# Changes to an antibody Fv designed against tRNA (cytidine(34)-2'-O)-methyltransferase

The target is tRNA (cytidine(34)-2'-O)-methyltransferase from Pseudomonadota.

Target sequence: MTIQIALYQPDMPQNVGSIIRTSVAFDYKVHIIMPTGFVFNEQKMRRAGMDYLDRADVVKHKSFEDFQNSEYIKNANRVVLMTTKGAVPLQDFTFQDGDVLLFGRESAGVPDDVHNWSDERVYIPMKQGERSINLAQSVAITAFRAISDLNIRVDI

Starting Fv, numbered sequentially along each chain: VH: EVQLVESGGGLVQPGRSLRLSCAASGFTNDSRPMHWARQVPGKGLEWVSGINPRNEEIEYADSVKGRFAMSRDNAKNSLYLEMNSLRTEDTALYYCAKKSPSDNPDEPGSGYVWGQGTTVTVSS VL: DIQMTQSPSSLSASVGDRVTITCRASQSIGNSLSWYQQKPGKAPKLLINSGSNLQSGVPPWFSGSGSGTDFTLTISSLQPEDFATYYCQQQYGQRLTFGQGTKVEIK

Computed backbone of the complex, before any changes:
């Protein structure tokens, strides 16, 4: 049983770095859907001391269309978009084997065609009046919940 | 407004073939799963077959495997069921279903939209 | 295959009664279960999605509960329009399976 995380055109390199580090810790694949809002260069990141990248399972896609047509999506169970638009609360949702968890841009989410293409829509409920949380935090919460739903045990 | 309309049902003799069609309209996403289900008069619902539009993988119920062939025409937004070697126990109302978000913005989530069905009668 | 066992197969009830219908999956399906109502000559109508999410236009005396393998549809106060057949349906993965149905008849 596996999960996969996909980031739609992420804007902030620190979020991507944090998400990739968490993906190494919990052993899941991360998809980066280009273009990013920053220059994403794995070799430069490794030279800057991000040694965990050698253990990371990261796939870059040149475009959303390339991501859609990839073997990873063709073999996926569902694409689950994390969004507040037309979404069910995470508390009422159960992840399934082969789900791909899709996250939008930090400031702009996803275009309507991506939103309409997604199979399920889920949001992280928060106390009334509270602001949204950081992308990396959202990924960490959602990924761990999906790992728990699939009863994936981390080997230590 | 999302809608599914089945057609192609009728009266046929055992051993003959029939092709069912399902025309989908109003859906915003063509990559969602579609299925055929049937209901024998006076009985419950039975899943017949399903197709995943992403990879064209098709699954069949054991009772129809090898006799029925499901296919899809993306250009016509249509789903087909070719039913060969028909038996009297295939007599049923045949439904098409497609997974779709709720049509009410106040009740998010995904569920199956159903057509009204088309009747197939296999009788000597 | 995930098999769905629905109980009872039928029941008789009076208007105002509390009605409980159960559905059990042969393996865990999380909350990937829907409840449908079907009246004679009509297509199935979705009542409850994802185990407990009441659909728009469905009366508030319907509710769904459960997760994993055991699910319940409750009609807290049965109305004349609620005499129908009810089905559970699982949607875990790419296959669908149905319970055999529960016919709710007027006493």
């Amino acid at each position: 049983m596996t999960i996969q995380i996909a980031l739609y055109q992420p804007d902030m390199p620190q979020n991507v770095g944090s998400i990739i580090r968490t993906s190494v810790a919990f052993d899941y694949k991360v998809h980066i859907i280009m273009p990013t809002g920053f220059v994403f260069n794995e070799q430069k990141m490794r030279r800057a001391g991000m040694d965990y990248l050698d253990r990371a399972d990261v796939v870059k896609h040149k475009s959303f269309e390339d991501f859609q047509n990839s073997e990873y999506i063709k073999n996926a169970n569902r694409v689950v978009l994390m969004t507040t638009k037309g979404a069910v609360p995470l508390q009422d949702f159960t992840f399934q084997d082969g789900d791909v968890l899709l996250f939008g841009r930090e400031s702009a989410g996803v275009p309507d065609d991506v939103h309409n293409w997604s199979d399920e829509r889920v949001y992280i409920p928060m106390k009334q009046g509270e602001r949204s949380i950081n992308l990396a935090q959202s990924v960490a919460i959602t990924a761990f919940r999906a790992i728990s739903d699939l009863n994936i045990r981390v080997d230590i | 407004e999302v809608q599914l309309v089945e057609s192609g049902g009728g009266l046929v003799q055992p051993g003959r073939s029939l092709r069912l069609s399902c025309a989908a309209s109003g859906f915003t996403n063509d990559s969602r799963p579609m299925h055929w289900a049937r209901q024998v008069p006076g009985k419950g619902l039975e899943w017949v077959s399903g197709i995943n539009p992403r990879n064209e993988e098709i699954e069949y119920a054991d009772s129809v495997k090898g006799r029925f062939a499901m296919s899809r025409d993306n250009a016509k937004n249509s789903l087909y069921l070719e039913m060969n070697s028909l038996r009297t126990e295939d007599t049923a109302l045949y439904y098409c279903a497609k997974k779709s978000p709720s049509d009410n913005p106040d009740e998010p989530g995904s569920g199956y939209v159903w057509g009204q069905g088309t009747t197939v009668t296999v009788s000597s | 295959d995930i098999q769905m066992t629905q109980s009872p197969s039928s029941l008789s009830a009076s208007v105002g009664d509390r009605v409980t219908i159960t559905c059990r999956a042969s393996q865990s399906i999380g909350n990937s279960l829907s409840w449908y109502q079907q009246k004679p000559g009509k297509a199935p109508k979705l009542l409850i999605n994802s185990g407990s999410n009441l659909q728009s236009g469905v009366p508030p005396w319907f509710s769904g509960s459960g997760s994993g393998t055991d699910f319940t549809l409750t009609i807290s106060s049965l109305q004349p329009e609620d005499f129908a057949t009810y089905y559970c349906q699982q949607q875990y993965g790419q296959r669908l399976t149905f319970g055999q149905g529960t016919k709710v008849e007027i006493k």

All structures, and all judgments of whether a change helps, harms or preserves binding, are computed rather than measured.

## Step 1: light Ser50Leu

Light Ser50, in CDR-L2, only grazes target Asp92. There is reason to expect that Ser50Leu makes binding stronger, and the variant becomes the baseline.

Leu50 packs against target Val88, while heavy Asn29 loses its hydrogen bond to the target Asn116 backbone. The gain probably comes from pairing two aliphatic side chains.

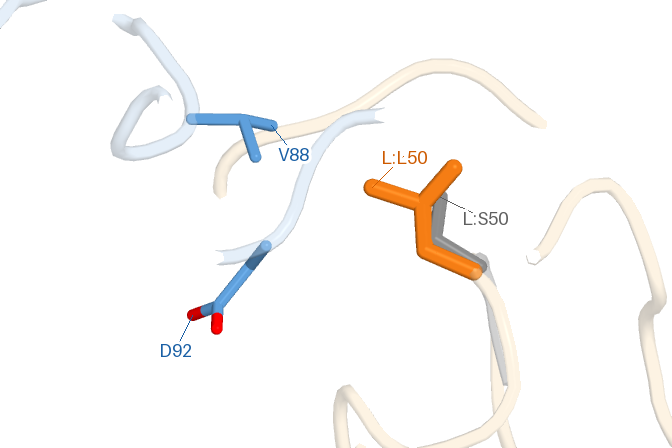
Light Ser50Leu near target Val88 and Asp92, with the old side chain gray, the new one orange and target residues blue. In every panel, a dashed line is a polar contact in that particular model; the text counts only contacts that most of the models share.

## Step 2: heavy Arg32Lys and Pro101Gln

Heavy Arg32, in CDR-H1, hydrogen-bonds to the target Ser118 backbone and forms a salt bridge with Asp119, but lies near the like-charged Arg121. Heavy Pro101, in CDR-H3, brushes that same arginine. Introducing both changes leaves predicted affinity about the same, and the baseline stands.

Lys32 keeps only the backbone bond. Gln101 packs on target Arg121 and bonds to the Asp119 backbone, which heavy Ser110 releases. Heavy Asn29 regains target Asn116. Gains and losses may simply cancel.

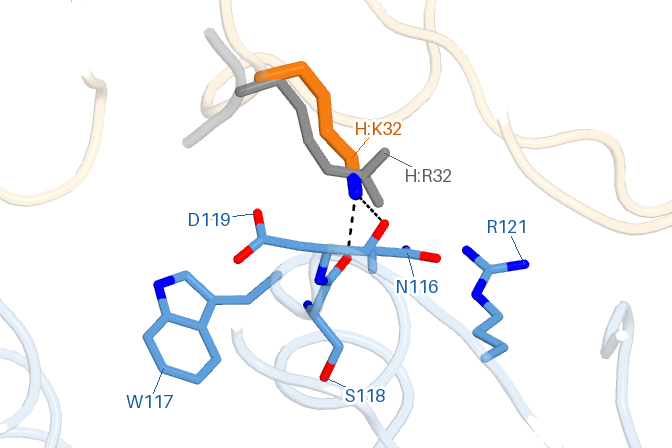
Heavy Arg32Lys beside target Asn116 to Asp119 and Arg121.

## Step 3: heavy Arg32Gly and Pro33Arg, light Ser52Arg

Heavy Arg32 contacts target Ser118 and Asp119 as before. Neither heavy Pro33 nor light Ser52, in CDR-L2, touches the target consistently. The three changes are predicted to make the Fv bind better, and all are carried forward.

Light Arg52 forms a salt bridge with target Asp92, and heavy Arg33 lightly meets target Ala76 and Asn77. Gly32 gives up the arginine's contacts, but heavy Asn29 and Ser31 now bond to target Ser118 and Asp119, respectively. Heavy Arg54 loses three backbone bonds. The new charge pair and reduced repulsion near target Arg121 could both contribute.

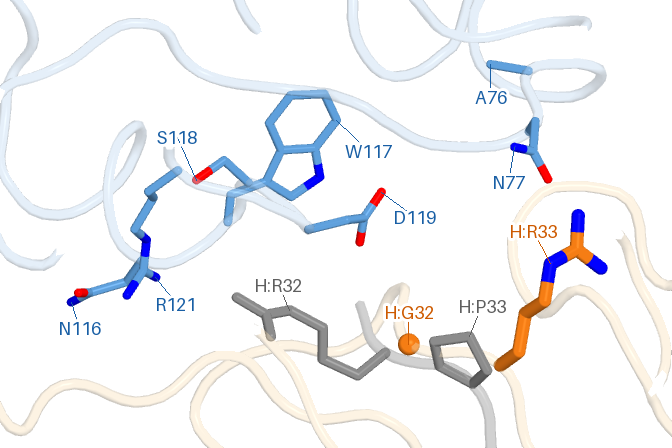
Heavy Arg32Gly and Pro33Arg with target Ala76, Asn77, Asn116 to Asp119 and Arg121.

## Step 4: heavy Gly32Tyr, light Gly30Asp and Gly93Ser

Heavy Gly32, light Gly30 (CDR-L1) and light Gly93 (CDR-L3) make glancing contact with target Asp119, Thr94 and Gln96, respectively. The combination is predicted to be highly detrimental and is discarded.

No reliable pose emerges. Replacing three glycines may restrict loop conformations, but the responsible change cannot be identified.

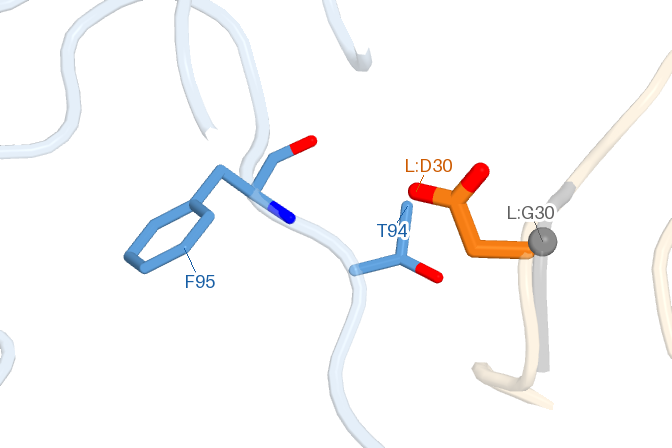
Light Gly30Asp, overlaid on the baseline pose, near target Thr94 and Phe95.

## Step 5: heavy Thr28Lys and Gly32Asn, light Gln91Ser

Heavy Thr28 and Gly32 skim target Asn116 and Asp119, while the backbone of light Gln91, in CDR-L3, bonds to target Gln96. Predicted binding moves sharply downward with these changes, so the baseline is retained.

All three new residues make only marginal contact. The Gln96 bond disappears, as do those from heavy Ser31 to target Asp119 and heavy Ser110 to target Glu120. These losses seem to outweigh the three backbone bonds that heavy Arg54 recovers.

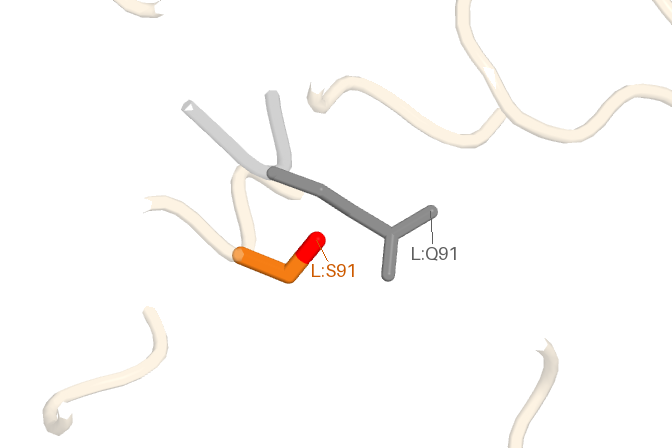
Light Gln91Ser, with no target residue close enough to draw.

## Step 6: heavy Pro101Met, light Tyr92Ile and Gly93Val

Heavy Pro101 rests against target Arg121. Light Tyr92 packs on target Gln96, which light Gly93 just reaches. Computed binding strength for this variant is lower than for the baseline, and it is set aside.

Met101 spreads over target Asp119 to Arg121, and heavy Ser110 loses its Asp119 backbone bond. Ile92 packs on target Gln96 and bonds to it through its own backbone, while Val93 has no lasting contact. Gln101 came with the same Ser110 loss without a net penalty, so the light changes may be involved.

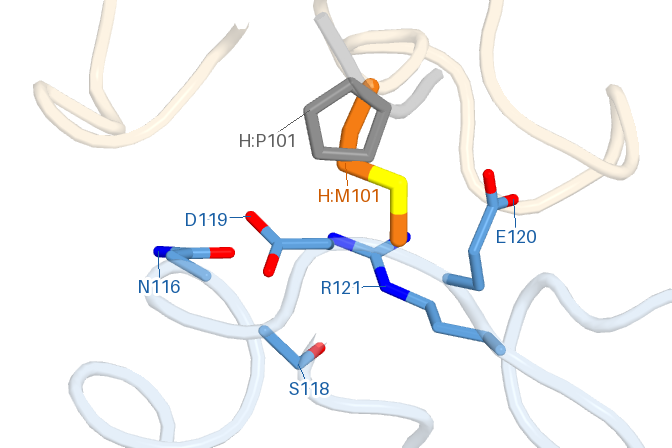
Heavy Pro101Met with target Asn116 and Ser118 to Arg121.

## Step 7: heavy Asn55Pro and Asp103Gln

Heavy Asn55, in CDR-H2, packs on target Lys74 and bonds to its backbone. Heavy Asp103, in CDR-H3, forms a salt bridge with target Arg121. There is reason to expect much weaker binding from this pair, which is not kept.

The pose shifts. Pro55 merely brushes target Asn75 and Ala76, Gln103 disengages, and light Asn31 and Gln91 lose backbone bonds to target Thr94 and Gln96. Proline cannot donate a hydrogen bond and glutamine is uncharged, so two anchors are probably removed at once.

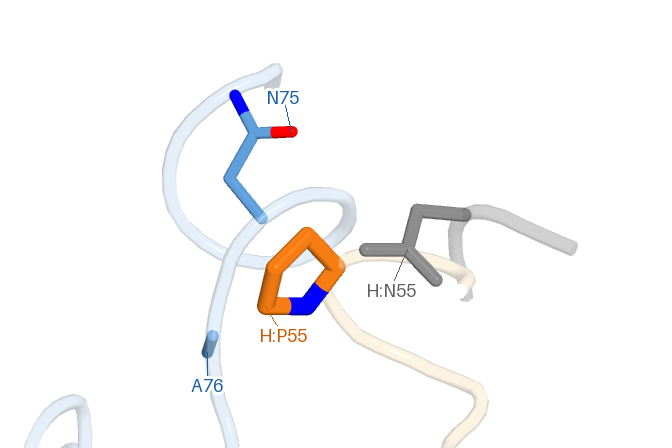
Heavy Asn55Pro near target Asn75 and Ala76, with the old binder superposed on the new pose.

## Step 8: light Tyr92Arg

Light Tyr92 lies against target Gln96. Introducing arginine decreases predicted affinity, and tyrosine stays.

Arg92 still packs there. Light Asn31 gains a bond to the target Thr94 backbone, and heavy Arg54 loses its packing on target Ile73. The contacts offer no clear explanation, though a flat ring may suit this site better than a flexible, charged chain.

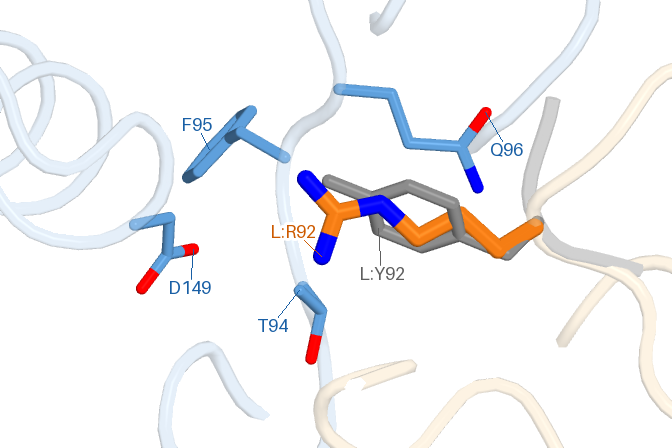
Light Tyr92Arg with target Thr94, Phe95, Gln96 and Asp149.

## Step 9: heavy Asn52Lys, light Asn31Phe

Heavy Asn52, in CDR-H2, grazes target Lys74 and Ala76. Light Asn31, in CDR-L1, packs on target Asp92 and Phe93 and hydrogen-bonds to Asp92 and Thr94. The modelled Fv binds better with both changes and becomes the baseline.

Lys52 bonds to the backbone of target Asn75 and Ala76, and heavy Arg54 gains packing on target Trp117. Phe31 retains the Asp92 packing and its own backbone bond to Thr94. Lysine's reach plausibly suits carbonyls at this helix end, although its effect cannot be separated from that of phenylalanine.

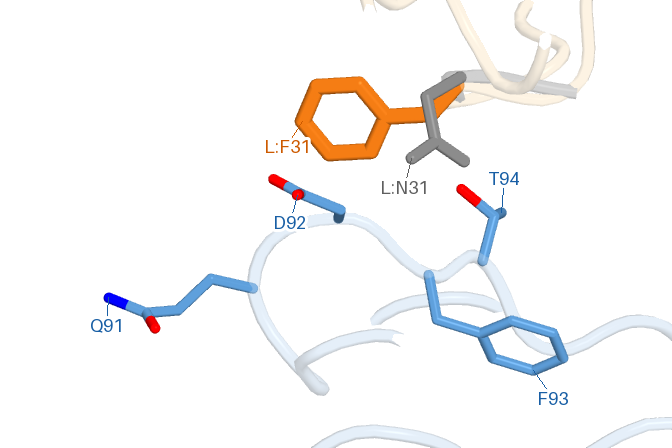
Light Asn31Phe beside target Gln91 to Thr94.

## Step 10: heavy Arg54Lys and Ser110Gln, light Phe31Leu

Heavy Arg54, in CDR-H2, packs on target Ile73, Lys74 and Trp117, bonds to the Trp117 backbone and pairs with Asp119. Heavy Ser110, in CDR-H3, bonds to target Glu120 and the Asp119 backbone. Light Phe31 contacts target Asp92 and Thr94. Together the changes are predicted to be strongly detrimental, and none is adopted.

Lys54 and Leu31 preserve most of their predecessors' contacts, but Gln110 loses both bonds. Heavy Asn29 and Lys52 also lose bonds to target Trp117 and Asn75. The loss of the compact serine is a plausible cause, though it is not tested alone.

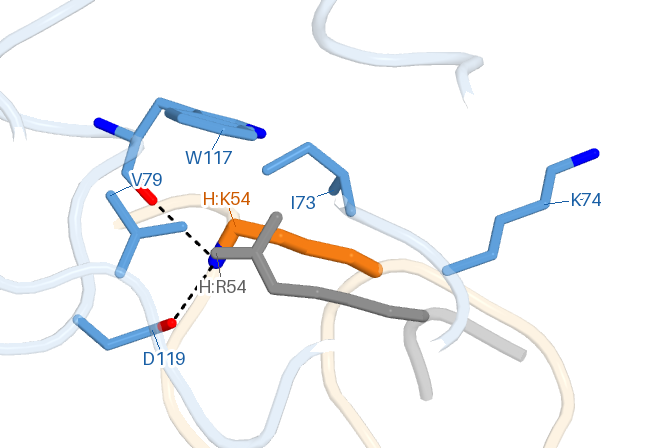
Heavy Arg54Lys among target Ile73, Lys74, Val79, Trp117 and Asp119.

## Step 11: heavy Gly32Asn and Lys52Gly, light Phe31Lys

Heavy Gly32 skims target Asp119, heavy Lys52 bonds to target Asn75 and Ala76, and light Phe31 contacts target Asp92 and Thr94. Predicted binding falls steeply, leaving the baseline in place.

The complex cannot be modelled with confidence. Glycine cannot reproduce the lysine's side-chain bonds, and Gly32Asn also features in step 5, so either may contribute, as may Phe31Lys.

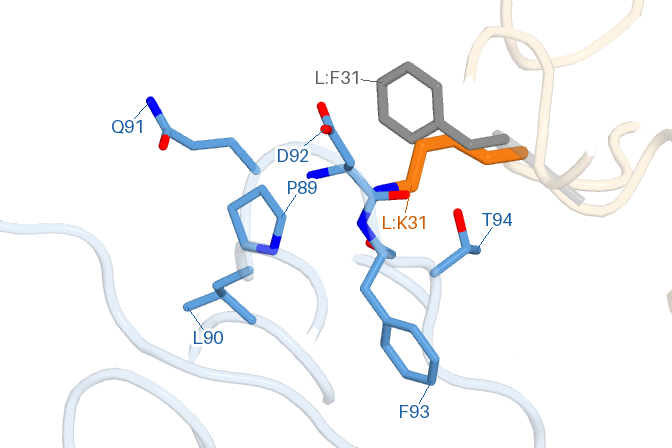
Light Phe31Lys, overlaid on the baseline pose, with target Pro89 to Thr94.

## Step 12: heavy Thr28Ala and Ser102Phe, light Gly30Ala

All three positions are peripheral: heavy Thr28 by target Asn116, heavy Ser102 by target Gly86 and Arg121, and light Gly30 by target Thr94. Computed binding strength is far below the baseline's, and the variant is dropped.

No dependable pose is found. Such faint original contacts do not explain the result, though crowding by phenylalanine or strain from replacing glycine is conceivable.

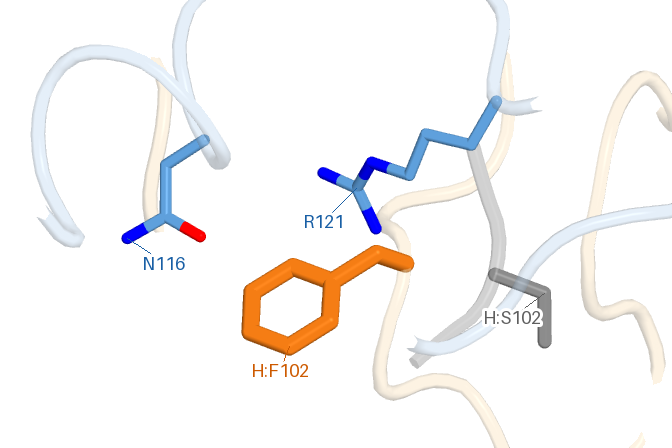
Heavy Ser102Phe, overlaid on the baseline pose, near target Asn116 and Arg121.

## Step 13: heavy Asn29Asp and Ser31Arg, light Gly93Ser

In CDR-H1, heavy Asn29 bonds to the backbone of target Asn116, Trp117 and Ser118, and heavy Ser31 bonds to target Asp119. The light Gly93 backbone bonds to target Gln96. These changes are expected to make binding much weaker and are not retained.

The pose is uncertain. Aspartate lacks the amide that donates to backbone carbonyls, and arginine may be too long to replace the serine, but both explanations are tentative.

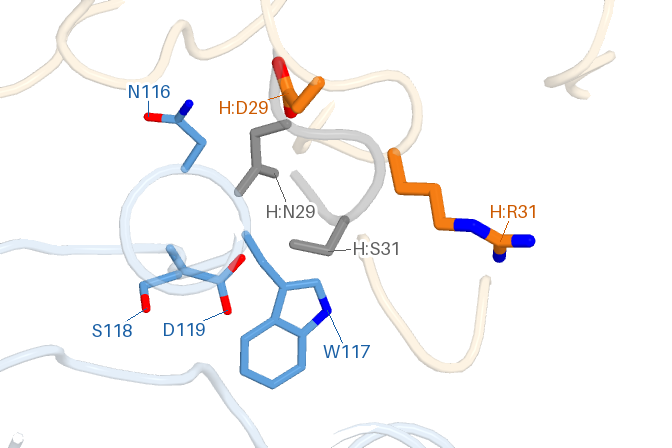
Heavy Asn29Asp and Ser31Arg with target Asn116 to Asp119.

## Step 14: light Ile29Arg

Light Ile29, in CDR-L1, scarcely meets target Thr94. Introducing arginine greatly decreases predicted affinity, and the baseline is unchanged.

No convincing pose is obtained. This position usually points inward to support CDR-L1, so a buried charge may distort the loop.

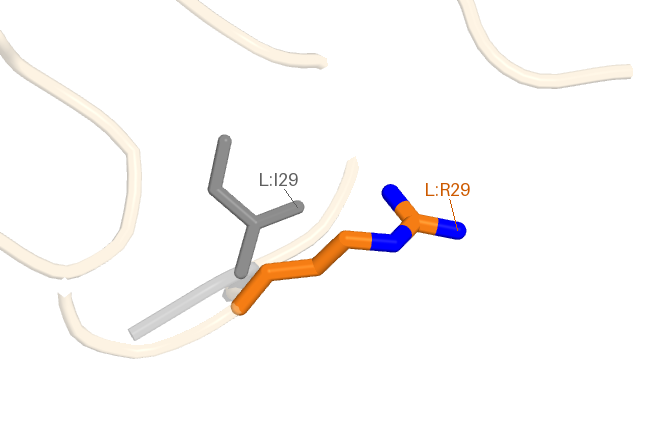
Light Ile29Arg, overlaid on the baseline pose, with no target residue near enough to show.

## Final design and target preferences

The best design is that of step 9. It carries heavy Arg32Gly, Pro33Arg and Asn52Lys with light Asn31Phe, Ser50Leu and Ser52Arg. It is predicted to bind far better than the starting Fv, with a confidently modelled interface.

Final sequence: VH: EVQLVESGGGLVQPGRSLRLSCAASGFTNDSGRMHWARQVPGKGLEWVSGIKPRNEEIEYADSVKGRFAMSRDNAKNSLYLEMNSLRTEDTALYYCAKKSPSDNPDEPGSGYVWGQGTTVTVSS VL: DIQMTQSPSSLSASVGDRVTITCRASQSIGFSLSWYQQKPGKAPKLLINLGRNLQSGVPPWFSGSGSGTDFTLTISSLQPEDFATYYCQQQYGQRLTFGQGTKVEIK

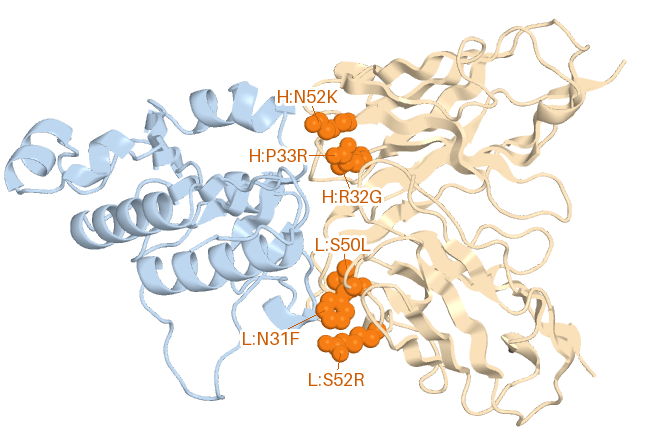
The final complex, with the target pale blue, the binder pale orange and changed side chains as orange spheres.

The predictions favor hydrogen-bond donors facing the target's exposed backbone: heavy Asn29 at Asn116 to Ser118, and heavy Arg33, Lys52 and Asn55 along Lys74 to Asn77. Around target Asp119 and Glu120, they favor small hydroxyl side chains at heavy 31 and 110, with positive charge from heavy Arg54 and Lys99. Heavy Asp103 complements target Arg121, and light Arg52 complements target Asp92.

Target Val88 suits nonpolar partners, here light Leu50 and heavy Pro108. Light Phe31 and Tyr92 set rings against target Asp92 and Gln96, while the backbones of light 31, 91 and 93 bond to target Thr94 and Gln96.

The predictions argue against arginine at light 29 or 92. On the weaker evidence of combined changes, they also disfavor disturbing the polar anchors or replacing the glycines at heavy 32, light 30 and light 93.